# Recognising a helix and its neighbouring strand in a DUF1659 protein

An alanine-rich helix gives a binder little to grip. Its shallow, nonpolar face offers few side chains for hydrogen bonding, while the strand and loops around it present backbone groups and charges. This is the problem a nanobody meets on a DUF1659 domain-containing protein from Veillonellaceae. Every structure here is a prediction, and every verdict on binding is drawn from those predictions, with nothing measured.

Target sequence: MAEKQVVSGKLQLTVSYTDENNKKKNRELSFAKVKAGATAAGLMTAAQALASLQEDDLEHVKETVQYEITA

Starting nanobody: QVQLQESGGGLVQAGGSLRLSCAASGNVASIILMGWYRQAPGKEREFVAGIISDGLPLYADSVKGRFTISRDNAKNTVYLQMNSLKPEDTAVYYCAVLAPGRYDSSIKRGYWGQGTQVTVSS

The predicted pose of the binder on its target:
């Protein structure tokens, strides 16, 4: 009987900032999460908090979950 | 308006363990996130681990599997258990807290500790 097991999860943010020349720049941030089943609300709260602490503007939030299929 | 008290740093041999603590006091209602950043000499401050009020932990890839973050909401205290320490973990570790502003809760404010030195000898 096959089973699906979580092997990894990541929270991925696209954030923006204004550089020294007043130009908008983007960067990608990736954070490992260990808790399966995180809600969209919880993930958004975390993303907003991390962007705020780093003084970046939050543009996009993505979750990536990888599963291993076993028998 | 939020005061942070860090403790637990020090000198340890590679492979060893340390536990950092950070207690928040003052206007601590509705703390959104507690966690740690670190800064090695000549490097930018980098995220290590954080935990939001619902208990969701997040880690930098470089520490996943070795560090564990936890939070005691009753004490407004966050802990970082650091195992399997490597010389590259040597840095000043700063506690960070995000919370709503006391006078205007629509404004979010970051609070930072004074930092605690972690040195991992080879």
């Amino acid at each position: 009987m096959a089973e699906k097991q979580v092997v990894s999860g990541k929270l991925q943010l696209t954030v923006s900032y204004t550089d020294e020349n007043n130009k908008k720049k983007n960067r990608e941030l990736s954070f490992a999460k260990v808790k399966a089943g995180a809600t969209a609300a919880g993930l958004m709260t975390a993303a907003q908090a991390l962007a705020s602490l780093q003084e970046d503007d939050l543009e996009h939030v993505k979750e990536t979950v990888q599963y291993e299929i076993t028998a | 308006q939020v005061q942070l008290q860090e403790s637990g740093g020090g000198l340890v041999q590679a492979g060893g363990s340390l536990r950092l603590s950070c207690a928040a006091s003052g206007n601590v209602a509705s703390i959104i996130l507690m966690g740690w950043y670190r800064q090695a000499p000549g490097k930018e401050r980098e995220f290590v681990a954080g935990i939001i009020s619902d208990g969701l932990p997040l880690y930098a890839d470089s520490v996943k599997g070795r560090f564990t973050i936890s939070r005691d909401n009753a004490k407004n205290t966050v802990y970082l258990q650091m195992n399997s320490l490597k010389p590259e973990d040597t840095a000043v570790y700063y506690c960070a807290v995000l919370a709503p502003g006391r006078y205007d809760s629509s404004i979010k404010r970051g609070y930072w500790g004074q930092g605690t030195q972690v040195t991992v000898s080879s």

Residues are numbered sequentially along each chain, not by an antibody scheme. Each step mutates the best design so far and is compared with it.

## The edges of the site

Step 1 combines L56->F, Y59->D and G110->I. In CDR2, L56 rests against target A38 and L43, while Y59 touches target V34 and forms a backbone-to-backbone hydrogen bond with target A32. G110, in CDR3, grazes target L53. The combination is predicted to be highly deleterious. No reliable complex emerges, and the fault cannot be assigned to one mutation.

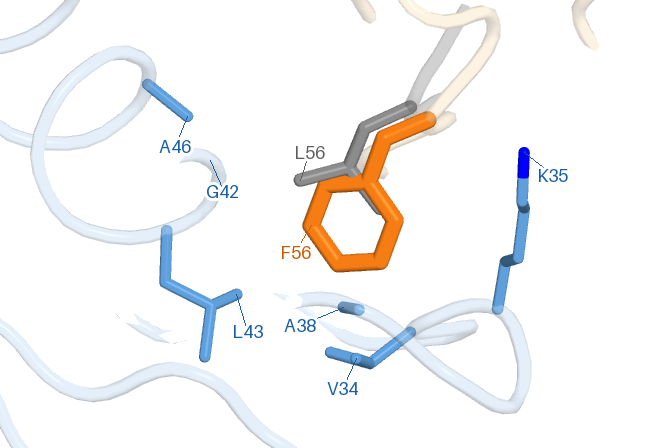
L56->F near target A38 and L43, with the old side chain gray, the new one orange and target residues blue. Only one of the repeated predictions is pictured each time, with dashes for its possible hydrogen bonds; the description keeps to bonds found in a majority of the models.

Step 2 makes I32->L in CDR1, where isoleucine brushes T45 and A49 of the target helix. By the model, this design is less likely to bind. Leucine holds no lasting contact, and binder I52 loses target T45. Moving the side chain's branch point may disturb the neighbouring loop.

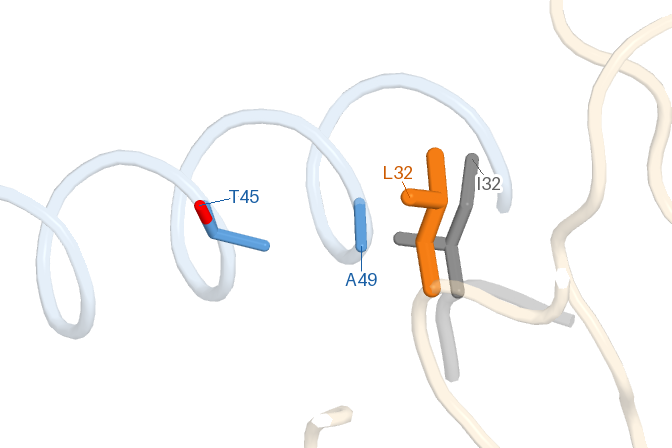
I32->L beside target T45 and A49.

Step 3 replaces the same lightly engaged isoleucine through I32->W. The mutation is predicted to be severely damaging. The nanobody cannot be placed with confidence, perhaps because the double ring fits poorly here.

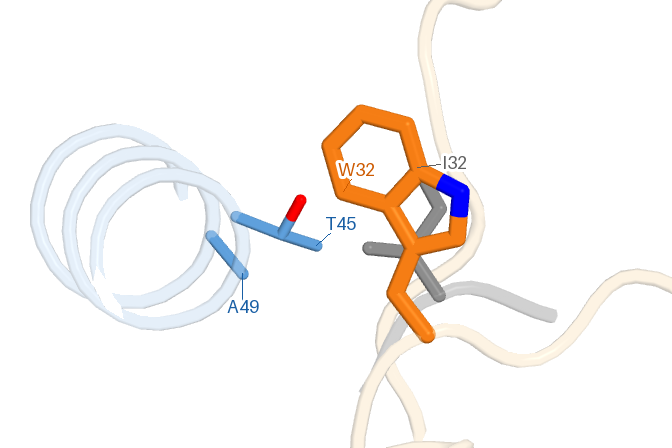
I32->W with target T45 and A49.

Step 4 pairs I32->F with P57->D, whose proline skims target residues A32 to K35. Together they are predicted to be neutral, and neither is kept. D57 touches target V34 and gains a backbone hydrogen bond with it, plausibly using the amide hydrogen that proline lacks. F32 finds no stable partner, and binder I52 loses target G42 and T45. Gains and losses may cancel.

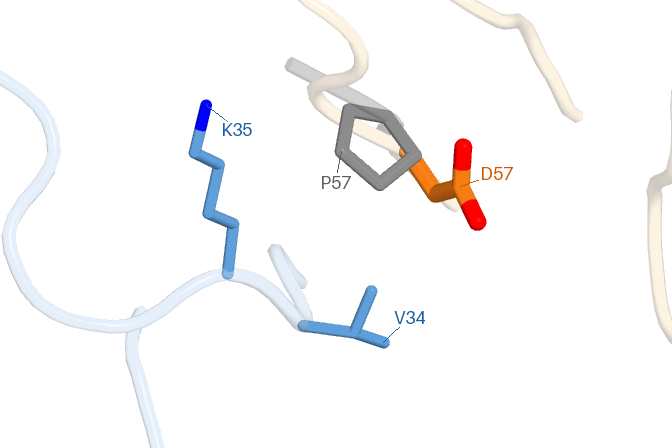
P57->D next to target V34 and K35.

## The two ends of the helix and its face

Step 5 makes G110->R, replacing the glycine that just reaches target L53. This is predicted to be beneficial, and the design becomes the best so far. Arginine lies along target S52, L53 and E55, hydrogen-bonds to the S52 backbone and forms a salt bridge with E55. Binder K64 also gains contact with target V34. A long, positive side chain probably suits the helix end, with its free carbonyls and nearby acidic residue.

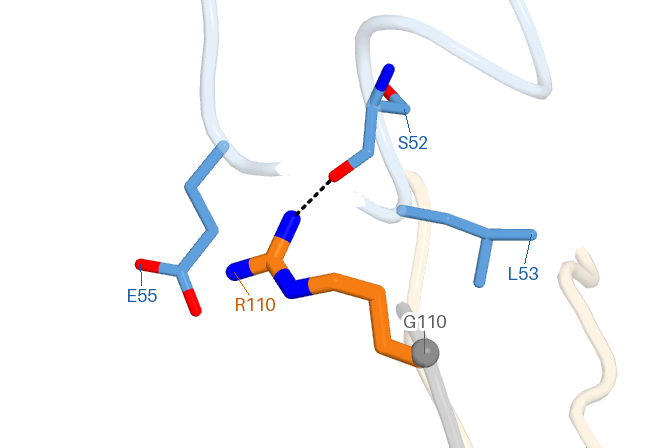
G110->R with target S52, L53 and E55.

Step 6 makes L56->Y at the other end of the helix, where leucine now leans on target L43. The change is predicted to be deleterious. Yet tyrosine touches target K33, K35, A38 and L43 and hydrogen-bonds to the K35 backbone. These added contacts do not explain the result.

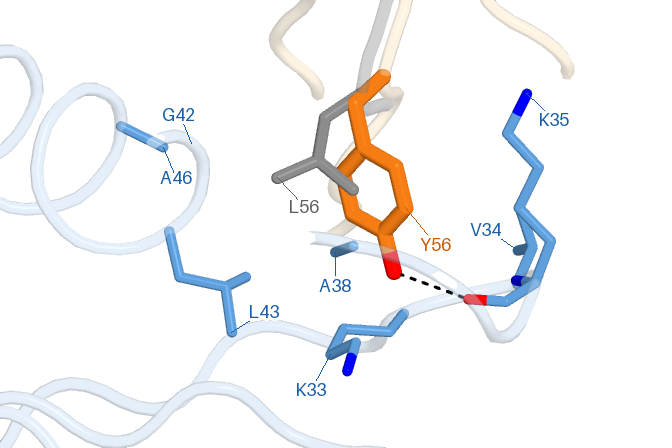
L56->Y among target K33, K35, A38 and L43.

Step 7, L33->V, shortens a CDR1 side chain that sits on target A49 and L50. The model makes binding far less likely and yields no trustworthy arrangement. Valine is also nonpolar, so the probable cause is its shorter reach or its branching close to the backbone.

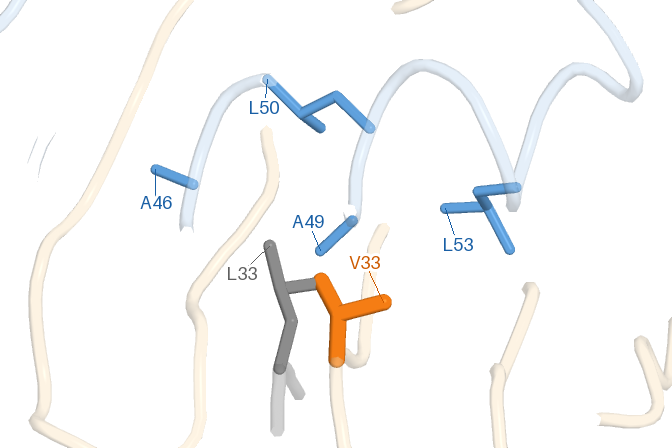
L33->V facing target A46, A49, L50 and L53.

Step 8 joins I52->T with R110->L. I52, in CDR2, covers target G42, T45 and A46, and R110 holds target S52, L53 and E55. The pair is predicted to be very damaging, and the docking becomes uncertain. Threonine brings a hydroxyl to a largely nonpolar surface, and leucine cannot make arginine's polar bonds. Either could be responsible.

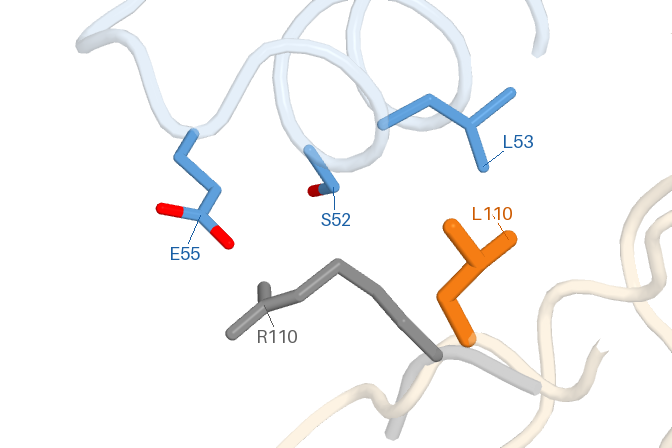
R110->L near target S52, L53 and E55.

Step 9 combines K108->L with R110->G. The lysine only grazes target S52, while the arginine bonds to the S52 backbone and to E55. This design is much less likely to bind, by the model, and has no dependable placement. Removing both positive charges beside the target's acidic loop is a possible cause, though their effects are not separated.

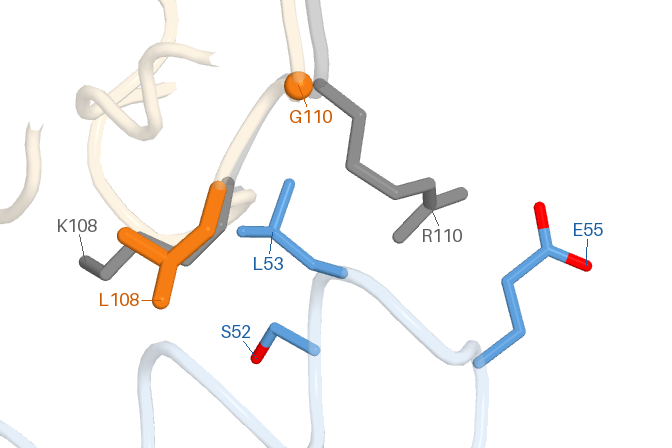
K108->L and R110->G beside target S52, L53 and E55.

## CDR2 and the middle of the helix

Step 10 brings in I52->F and P57->T. Isoleucine lies over target G42, T45 and A46, and proline now touches target K35. The pair is predicted to be advantageous, and both join R110 in the best design so far. F52 meets target A46, A49 and L50, further along the helix, while T57 only skims target A32 to V34. Binder L33 also reaches target L53. A flat ring may cover the low alanine surface well, although the gain belongs to the two mutations together.

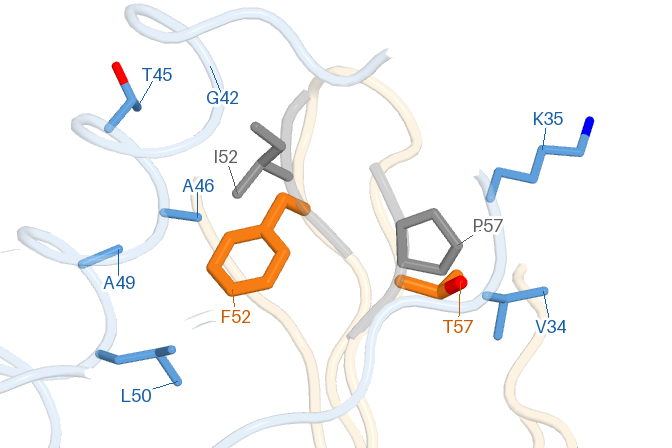
I52->F and P57->T with target V34, K35, A46, A49 and L50.

Step 11 makes S53->D at a binder serine with no regular target partner. It is predicted to be tolerated, with no real gain, and is not kept. Aspartate likewise stays clear of the target, which probably explains why its charge matters little.

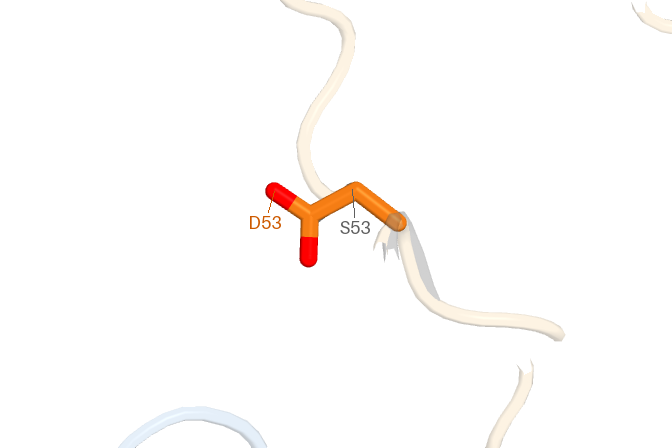
S53->D, with no target residue close enough to be drawn.

Step 12 couples F52->L with L58->Q. F52 covers target A46, A49 and L50, and L58 nestles against target L11, F31 and K33. The prediction is strongly deleterious, with no credible complex. Losing the ring could contribute, as could placing a polar amide against leucine and phenylalanine.

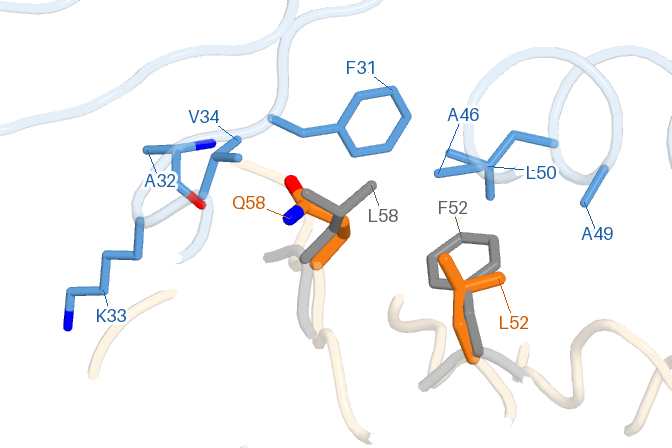
F52->L and L58->Q near target F31, K33, A46, A49 and L50.

Step 13 combines L33->Y, F52->Y and K108->R. L33 contacts target A49, L50 and L53, F52 shares A49 and L50 and also meets A46, and K108 brushes target S52. Binding becomes far less likely, by the model, which settles on no clear orientation. Two tyrosines may crowd the helix face or bury unpaired hydroxyls, but no single mutation can be blamed.

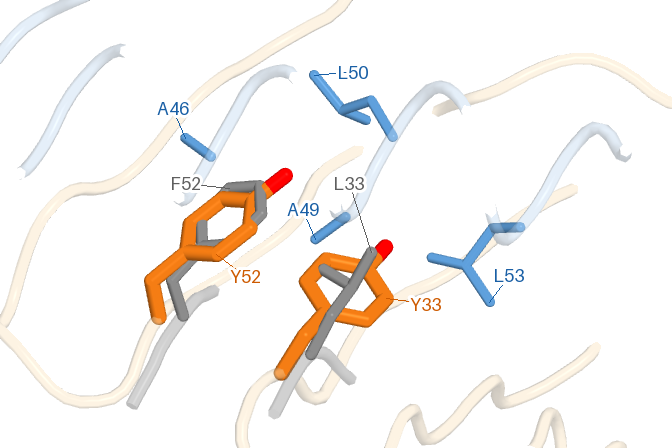
L33->Y and F52->Y facing target A46, A49, L50 and L53.

Step 14 makes F52->P alone, removing the ring from target A46, A49 and L50. This is predicted to be highly damaging. Proline retains only A46. It probably leaves the nonpolar patch uncovered and may also strain the backbone.

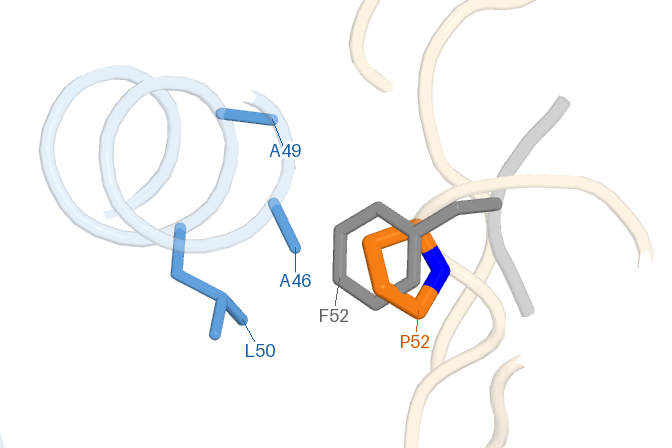
F52->P with target A46, A49 and L50.

## CDR2, CDR3 and the helix end

Step 15 makes F52->W, T57->V and R110->Y. F52 spans target A46, A49 and L50, and T57 lightly meets target A32 to V34. R110 lies along target S52, L53 and E55, still bonded to the S52 backbone. The set is predicted to be deleterious. W52 keeps A46 and L50, V57 touches V34, and Y110 contacts L53 and hydrogen-bonds to the A49 backbone. Binder L56 touches target L43, and binder D61 gains hydrogen bonds to target S30 and the A32 backbone. Binder L33, however, loses target A49, L50 and L53. The larger rings may displace it, at a cost the new bonds do not repay.

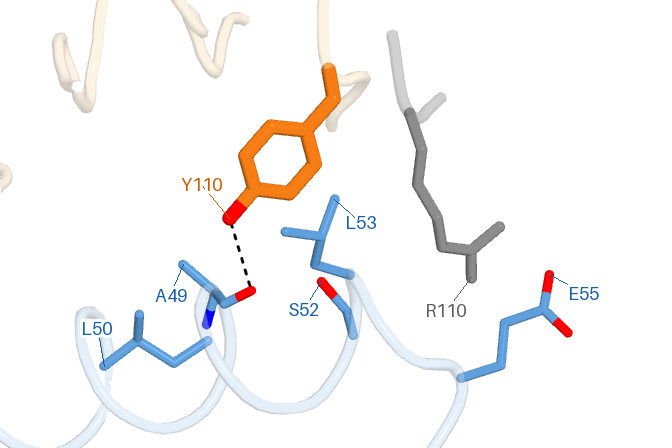
R110->Y near target A49, S52, L53 and E55.

Step 16 combines L98->A, S106->T and R110->G, all in CDR3. L98 rests on target A49 and S52, S106 has no persistent partner, and R110 holds the helix end as before. The combination is predicted to be beneficial, and all three are kept. A98 meets target A49 and L53, T106 remains unengaged, and G110 only grazes target S52 and L53. Binder I32 and P100 gain target A49, and binder S105 gains target Q48, while binder Y37 and K64 lose target Q54 and A32, respectively. Smaller side chains may let CDR3 settle closer to the helix, though no mutation is isolated. Since R110->G also appears in step 9, its effect there may depend on the loss of K108 or on the surrounding loop.

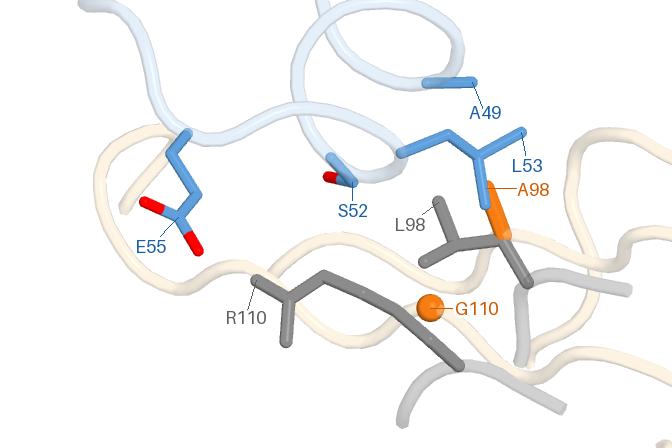
L98->A and R110->G with target A49, S52, L53 and E55.

## What the target wants from a binder

The design from step 16 is the best overall. It carries I52->F, P57->T, L98->A and S106->T, with glycine restored at position 110. Its modelled interface is confident, and it is predicted to be far more likely to bind than the start.

Final nanobody: QVQLQESGGGLVQAGGSLRLSCAASGNVASIILMGWYRQAPGKEREFVAGIFSDGLTLYADSVKGRFTISRDNAKNTVYLQMNSLKPEDTAVYYCAVAAPGRYDSTIKRGYWGQGTQVTVSS

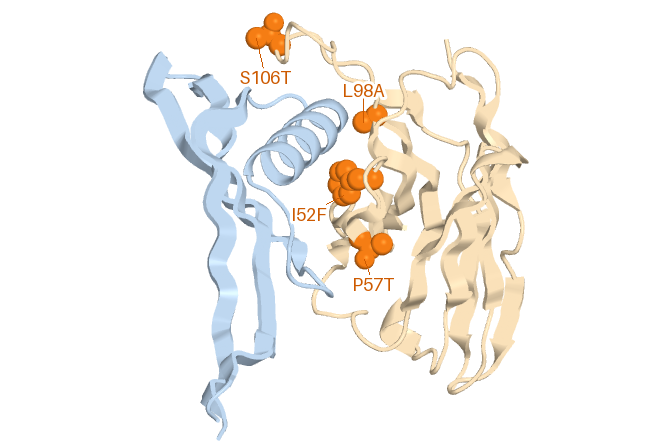
The whole final complex, with the target pale blue, the binder pale orange and side chains that differ from the start as orange spheres.

The predictions favor a fitted, nonpolar cover for target A46, A49, L50 and L53. Binder L33 and F52 form its centre, supported by Y37, A96, W112 and a small A98. Beside the helix, binder F47 and L58 supply hydrophobic partners for target F31, with L58 also reaching target L11.

Polar bonds belong at the edges. Binder Y59 pairs its backbone with target A32, and binder D61 forms a salt bridge with target K10. A positive side chain appears to suit the helix end. R110 serves in earlier designs, while in the final one K108 hydrogen-bonds to the backbone of target Q54, E55 and D56.

The predictions argue against valine at binder position 33, proline at 52, leucine or tryptophan at 32, and tyrosine at 56. Less certainly, because the mutations come in combinations, they discourage polar groups in the nonpolar centre and the removal of both positive charges at 108 and 110. Added contacts alone are a poor guide to which design the model favors.